# Mutating a minibinder against a Serratia IrmA family protein

The target was an IrmA family protein from an unclassified Serratia.

Target sequence: MKTALLVGLSALSLPSWAVIELWHSDTVWANQGMCAATFTLDGGGSDGSGRGIGRLEIAIDVLDKSGKRLDSDTLEVEPFSDSEATRYQTAQLIGEDYCKDNLIINVTRVTEAVNGKMRVLPLSALGSRDFKPFTVNIAGKE

Starting binder sequence: EEYRREYYRLARLSYKPFKRLAKRGDLPPEEEEFAEKVYGKAFALFRGGESPSEEEADALVEVLRLIARAKKRRRRRQ

The two are predicted to dock like this:
Amino acid sequence: MKTALLVGLSALSLPSWAVIELWHSDTVWANQGMCAATFTLDGGGSDGSGRGIGRLEIAIDVLDKSGKRLDSDTLEVEPFSDSEATRYQTAQLIGEDYCKDNLIINVTRVTEAVNGKMRVLPLSALGSRDFKPFTVNIAGKE
Amino acid sequence: EEYRREYYRLARLSYKPFKRLAKRGDLPPEEEEFAEKVYGKAFALFRGGESPSEEEADALVEVLRLIARAKKRRRRRQ
């Protein structure tokens, strides 16, 4: 009779205080105005659970400094195992637009693939750091 | 020397994005074949400690352009 599938089960793979940090860590300038912008993610390393974090697809909007949307893109991140060896992962955005200064990389959706099953993670699972000229913003956060 | 540092970094950074697109079928076969040759040359030059020619550097830029375009096509499809 207890039909109540408790909705508060959202903390499946990530506790409410555990955050995958994401930041712009480097940009490599190619000839002819082409750039590869690298983002680093910190998955926290090992917690002994054996669970890890599945492959992430992170949808982003590319905004100019005034907040105008210029384009959209996706960061694709390899899994983090429950291991210090995969504590950090990287993902790249490649294109002429990424040679510009002062872009805002606005995260709008995060999807995780685990054992072939896709799920949308709450945006609260990501946090940001600012180390380079690109600002990383998590949509719906202040 | 500057060309050498950035060339290898760009090749290493872009290779996995390229392989992912290729695995998904998002690159026309001729573009995939071209990119594989470019990466093969870049890695061989790295192992041999050799600097790329300007032609080889330009070819890598073209691969980066192909990657960027393929991602745009994928987004437009859904």
């Amino acid at each position: 009779m207890k039909t109540a599938l408790l909705v508060g089960l959202s903390a499946l793979s990530l506790p409410s205080w555990a955050v995958i940090e994401l930041w712009h860590s480097d940009t490599v300038w190619a000839n002819q105005g082409m750039c590869a912008a690298t983002f680093t993610l910190d998955g926290g390393g090992s917690d002994g659970s054996g669970r890890g974090i599945g492959r992430l697809e992170i949808a982003i909007d590319v905004l100019d400094k005034s907040g105008k949307r210029l384009d959209s893109d996706t960061l694709e991140v390899e899994p983090f195992s429950d291991s210090e060896a995969t504590r950090y992962q990287t993902a790249q955005l490649i294109g002429e637009d990424y040679c510009k200064d002062n872009l805002i990389i606005n995260v709008t959706r995060v999807t995780e693939a685990v054992n072939g099953k896709m799920r949308v993670l709450p945006l609260s699972a990501l946090g940001s750091r600012d180390f380079k000229p690109f600002t990383v913003n998590i949509a719906g956060k202040e | 020397e500057e060309y050498r540092r950035e060339y290898y970094r760009l090749a290493r950074l872009s290779y996995k994005p390229f392989k992912r697109l290729a695995k998904r079928g998002d690159l026309p076969p001729e573009e995939e074949e071209f990119a594989e040759k470019v990466y093969g040359k870049a890695f061989a030059l790295f192992r041999g400690g050799e600097s790329p020619s300007e032609e080889e550097a330009d070819a890598l830029v073209e691969v980066l352009r192909l990657i960027a375009r393929a991602k745009k096509r994928r987004r437009r499809r859904q």

All structures and effects on binding here were computed, not measured, with each verdict resting on a model's assessment of the interface.

## 1. Y3M/L13K

Both mutations lay in binder helix 1, where Y3 grazed target N31 and L13 packed against target Q92. The mutant scored below the starting design, which remained the template, the best design so far. M3 made no steady contact, while K13 kept Q92 and added packing on target V28 and a hydrogen bond to T38. Partly burying a charge may have cost more than these contacts repaid.

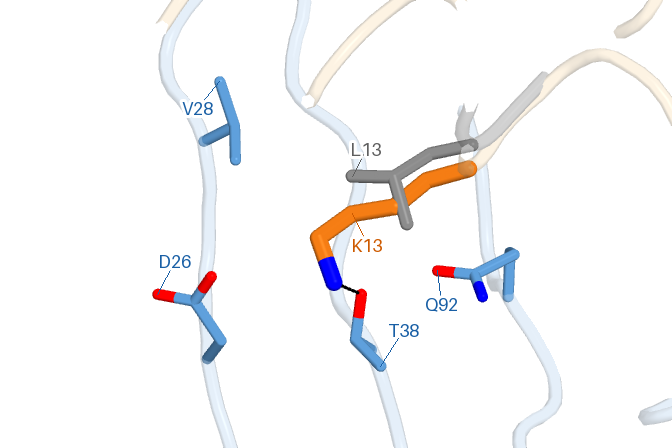
Binder mutation L13K near target D26, V28, T38 and Q92, with the old side chain gray, the new one orange and target residues blue. The close-ups each come from a single predicted structure, whose polar contacts are dashed; the text follows the consensus of the predictions, so the two can differ.

## 2. K16Q/L64A

Binder K16, in helix 1, rested against target loop residue E78, and L64, in helix 3, packed on target M34 and I94. The pair was predicted to be severely damaging. No reliable pose emerged. Alanine probably left a hydrophobic patch uncovered, although the lost charge at 16 could also have mattered.

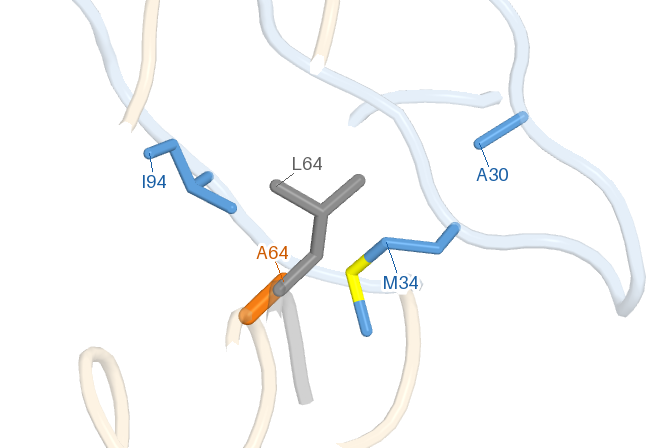
Binder mutation L64A beside target A30, M34 and I94.

## 3. A57N/L64I

In binder helix 3, A57 brushed target N31 and L64 covered M34 and I94. Predicted affinity was lower. N57 made only glancing contacts and I64 kept both partners, but the interface rearranged. Among other changes, binder R65 gained a salt bridge to target E96, while binder R9 lost its bridge to D26 and binder L10 left V28. Isoleucine branches close to the backbone and may have seated the helix differently.

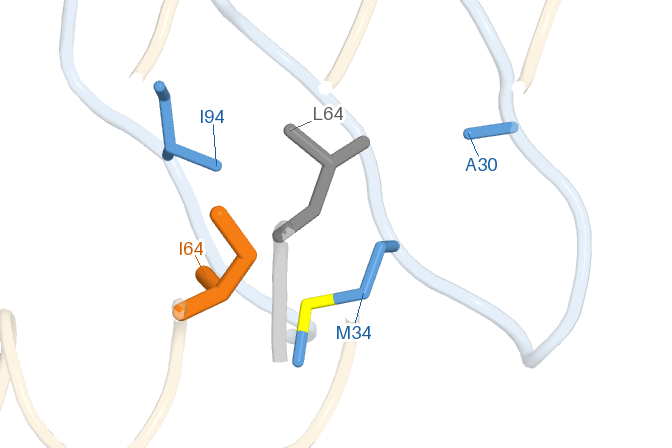
Binder mutation L64I beside target A30, M34 and I94.

## 4. A68V/K71E

Binder A68, in helix 3, lightly touched target I94 and G95. Nearby, binder K71 formed a salt bridge with target D73 and a hydrogen bond to the T74 backbone. This mutant was expected to be a much weaker binder, and it could not be placed confidently. Glutamate would repel D73 and cannot donate the hydrogen bond, though crowding by valine was also possible.

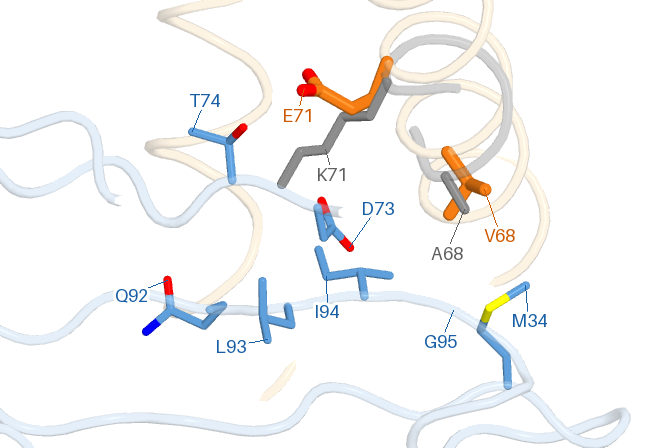
Binder mutations K71E and A68V with target M34, D73, T74 and Q92 through G95.

## 5. K16N/K71L

These mutations replaced the binder lysines that met target E78 from helix 1 and target D73 and T74 from helix 3. The mutant scored far below the template and had no dependable pose. Both replacements were neutral, so the likely cost was lost attraction to an acidic surface.

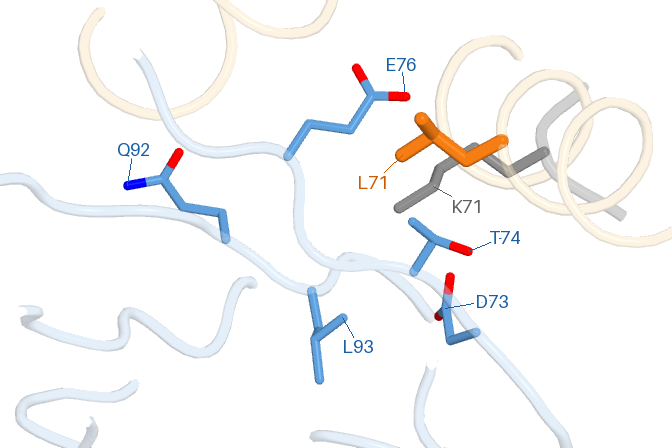
Binder mutation K71L near target D73, T74, E76, Q92 and L93.

## 6. E6W/V61Y

Binder E6, in helix 1, skimmed target V28 and W29, while V61, in helix 3, packed against target N31 and Q32. The two aromatics were predicted to be harmful. W6 hydrogen-bonded to the W29 backbone, Y61 additionally reached target M34, and binder R9 gained packing on V28. However, binder R65 lost its hydrogen bond to Q32. The rings may have been too bulky for a close fit.

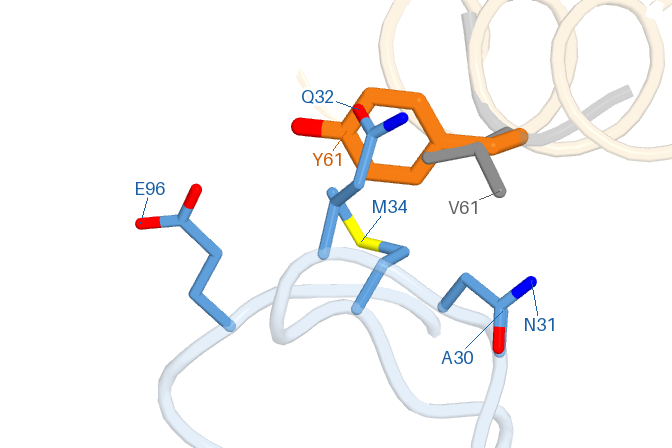
Binder mutation V61Y among target A30, N31, Q32, M34 and E96.

## 7. R24K/K71R

Binder R24, in helix 1, formed a salt bridge with target E76, and binder K71 held target D73 and T74. Exchanging the two basic side chains lowered predicted affinity. K24 kept E76 and added target E57, but R71 abandoned both partners for a hydrogen bond to the target Q92 backbone. New salt bridges from binder R65 and R74 did not compensate. Lysine's reach and compact tip perhaps mattered at 71 as well as its charge.

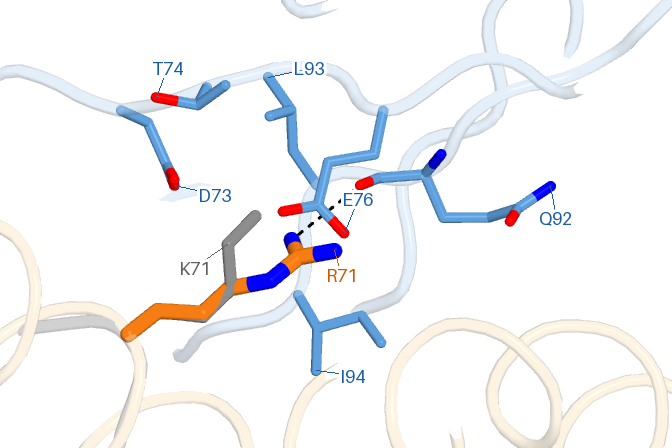
Binder mutation K71R near target D73, T74, E76, Q92, L93 and I94.

## 8. L10F/R75N

Binder L10, in helix 1, lay on target V28 and A30. Binder R75, in helix 3, formed salt bridges with target D71 and D73 and hydrogen-bonded to the S72 backbone. The mutations were predicted to be very harmful, leaving no credible pose. Short, neutral asparagine could hardly replace that network, and phenylalanine may have overfilled the leucine's site.

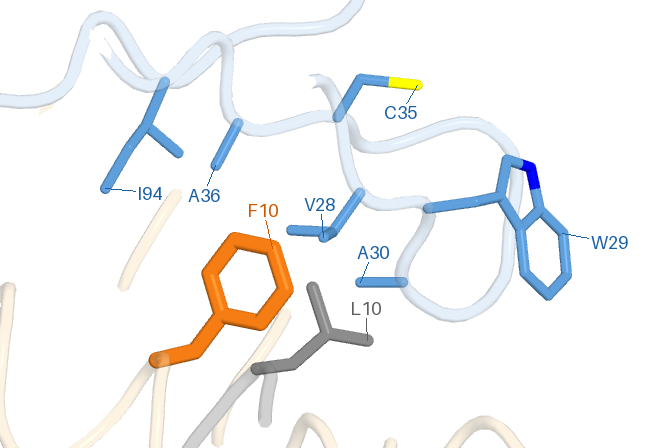
Binder mutation L10F with target V28, W29, A30, C35, A36 and I94.

## 9. E6R/R76E

Binder E6, in helix 1, had only a faint contact with target V28 and W29, and binder R76, in helix 3, had no steady partner. The pair was predicted to be advantageous, and the mutant became the template. R6 packed on V28, as did binder R9, while the new glutamate stayed clear of the target. Arginine's long stem may have covered V28 better, but an indirect contribution from R76E could not be excluded.

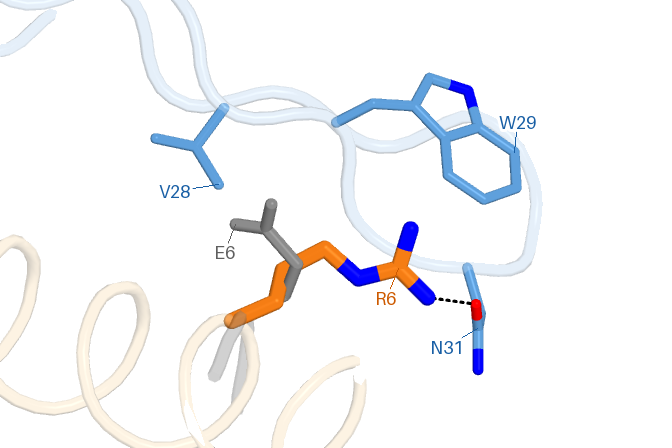
Binder mutation E6R beside target V28, W29 and N31.

## 10. L13K/V61Q

On the new template, binder L13 in helix 1 met target Q92, and V61 in helix 3 met target N31 and Q32. Predicted affinity was much lower, with no trustworthy pose. L13K had also featured in mutant 1, suggesting that lysine suited this site poorly. The longer glutamine at 61 may have added crowding.

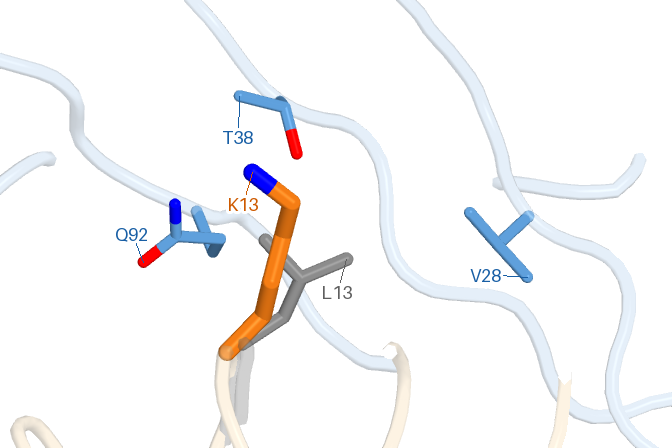
Binder mutation L13K, laid onto the earlier design's pose, near target V28, T38 and Q92.

## 11. E54K/V61A

Both sites lay in binder helix 3, where E54 had no steady contact and V61 packed on target N31 and Q32. The mutant was expected to be a stronger binder and became the template, carrying E6R/R76E with it. K54 just reached N31, and A61 kept both partners. Binder D58 gained a hydrogen bond to N31 and packing on Q32, although binder R65 lost a hydrogen bond to Q32. Alanine perhaps let the helix settle closer, but its effect was not separated from that of E54K.

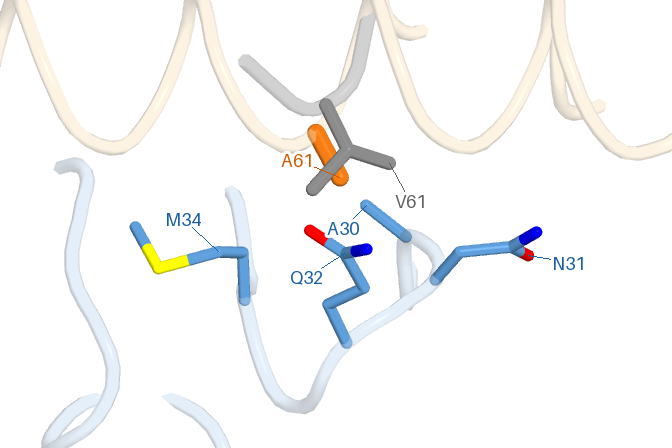
Binder mutation V61A among target A30, N31, Q32 and M34.

## 12. K16Q/L64A

The pair from mutant 2 returned on the updated template, replacing binder K16 at target E78 and L64 at target M34 and I94. It scored far below the template. The pose shifted, leaving Q16 without a steady partner and A64 scarcely touching M34. Binder R6 and R9 moved toward target W29, the R9 salt bridge to D26 broke, and binder L10 left V28. The leucine had probably helped hold the whole binder in register.

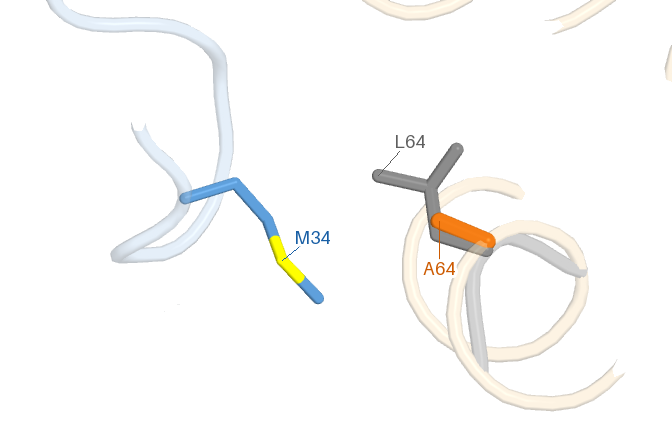
Binder mutation L64A near target M34, with the old binder laid onto the new pose.

## 13. S14L/L64A

Binder S14, in helix 1, grazed target I94, which L64 covered from helix 3 along with M34. The combination was predicted to be damaging. A64 retained only M34, while L14 packed on I94 and binder L13 gained target V28. The loss was milder than in mutant 12, perhaps because the new leucine partly replaced the old one, though K16 was also retained here.

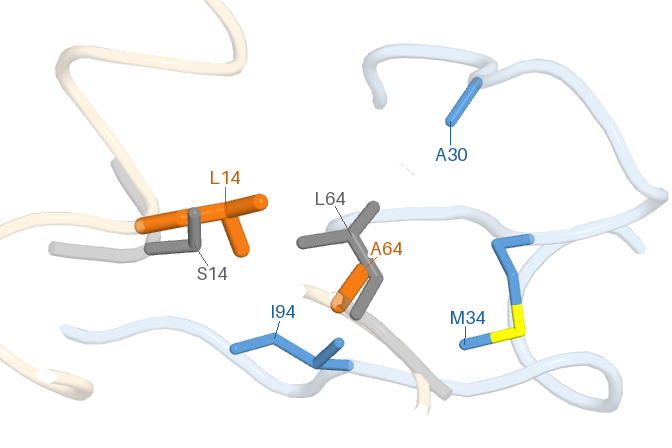
Binder mutations L64A and S14L with target A30, M34 and I94.

## 14. L64A/K71N

In binder helix 3, L64 supplied packing on target M34 and I94, and K71 supplied polar bonds to target D73 and T74. Changing both was predicted to be highly damaging, and no convincing pose was found. The helix had presumably lost a hydrophobic anchor and a charged one together.

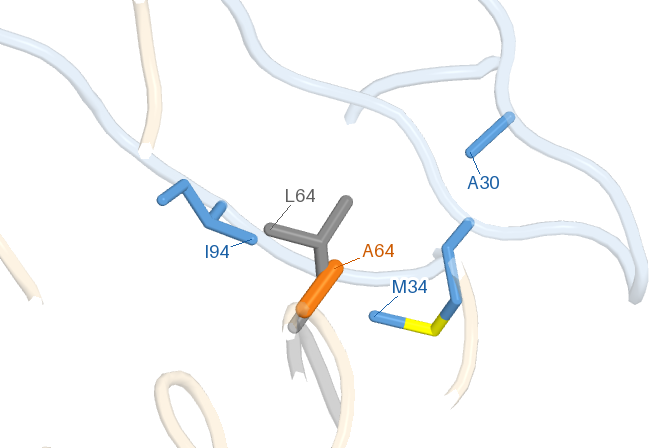
Binder mutation L64A beside target A30, M34 and I94.

## 15. L13V/S14L

These neighbours in binder helix 1 faced the same target strand, with L13 against Q92 and S14 just touching I94. The mutant was expected to be a weaker binder. V13 only brushed target T38 and Q92, whereas L14 packed on A36, Q92 and I94. Binder I67 and A68 also gained I94, and binder R74 bridged to target E76. These gains did not explain the decline, though the bulkier L14 may have wedged its neighbour away.

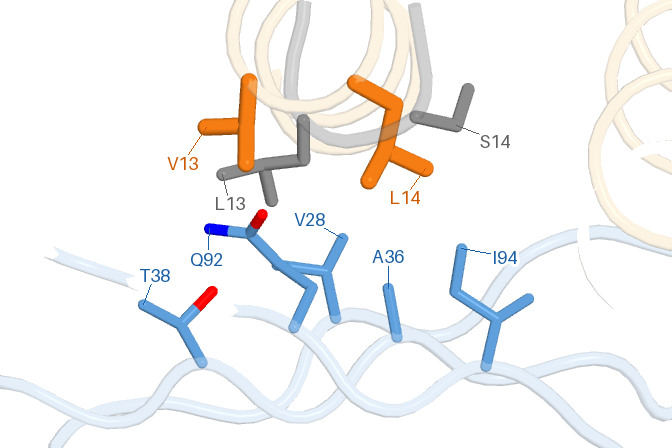
Binder mutations S14L and L13V with target V28, A36, T38, Q92 and I94.

## 16. L13V/K16Q

In binder helix 1, L13 packed on target Q92 and K16 on target E78. The pair was predicted to be tolerated, with about the same affinity, so the template stayed. V13 held Q92, Q16 only grazed E78, and binder I67 gained target I94. This pointed to L64A as the main liability in mutants 2 and 12, and to S14L in mutant 15.

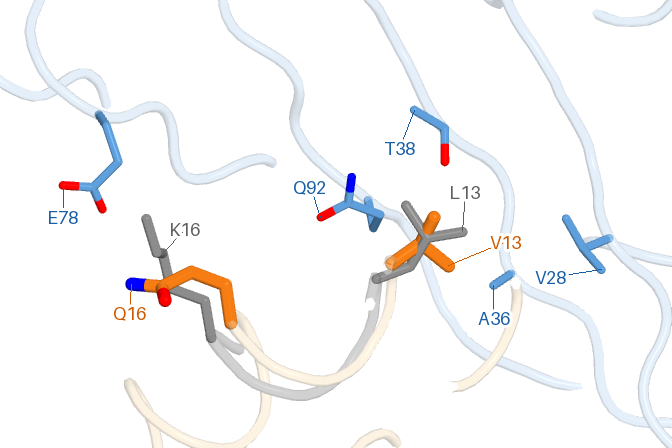
Binder mutations L13V and K16Q near target V28, A36, T38, E78 and Q92.

## 17. L13V/A57Q

Binder L13, in helix 1, lay against target Q92, and A57, in helix 3, skimmed target N31. The mutations were predicted to be harmless but no improvement, and the template was kept. V13 again packed on Q92, binder I67 again reached target I94, and Q57 still only skimmed N31. Position 13 apparently accepted a smaller hydrophobe, while 57 seemed peripheral.

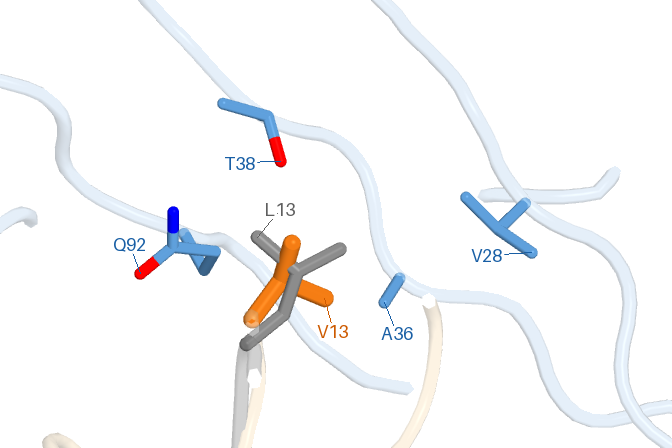
Binder mutation L13V near target V28, A36, T38 and Q92.

## The best design and what the target favored

Mutant 11, carrying E6R/E54K/V61A/R76E, was the best overall. It scored far above the starting design and had a confidently predicted interface.

Final binder sequence: EEYRRRYYRLARLSYKPFKRLAKRGDLPPEEEEFAEKVYGKAFALFRGGESPSKEEADALAEVLRLIARAKKRRRERQ

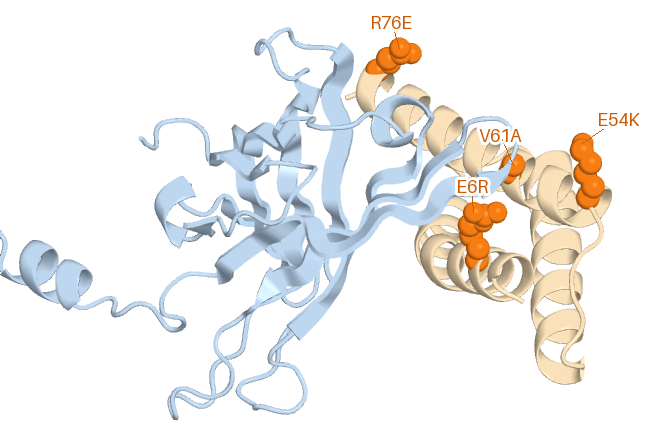
The final complex, with the target pale blue, the binder pale orange and side chains that differ from the start as orange spheres.

The predictions favored aliphatic packing on the target's strands. Binder L64 covered target M34 and I94, and every mutant with alanine or isoleucine there scored below its template. Binder P17 also met I94, while L10 covered target V28 and A30, with R6 and R9 joining it on V28. Against target Q92, binder position 13 accepted leucine or valine, whereas both lysine mutants fared poorly.

Around this core, the predictions favored basic side chains facing target acids. Binder K71, K72 and R75 engaged target D71 and D73, with K71 and R75 also bonding to that strand's backbone. Binder R20 and R24 met target E76, R20 also reached E78, R9 paired with D26, and R65 with E96. Every mutant that replaced K71, even with arginine, had lower predicted affinity, while K16 appeared less important.

Near target N31 and Q32, the favored arrangement was a small alanine at binder position 61, with D58 hydrogen-bonding to N31. Extra bulk at binder positions 10, 14 and 61 appeared only in designs predicted to be weaker, even when it added contacts. Because mutations came in pairs, these preferences remained inferences, best supported at positions 64 and 71, where the pattern recurred with different partners.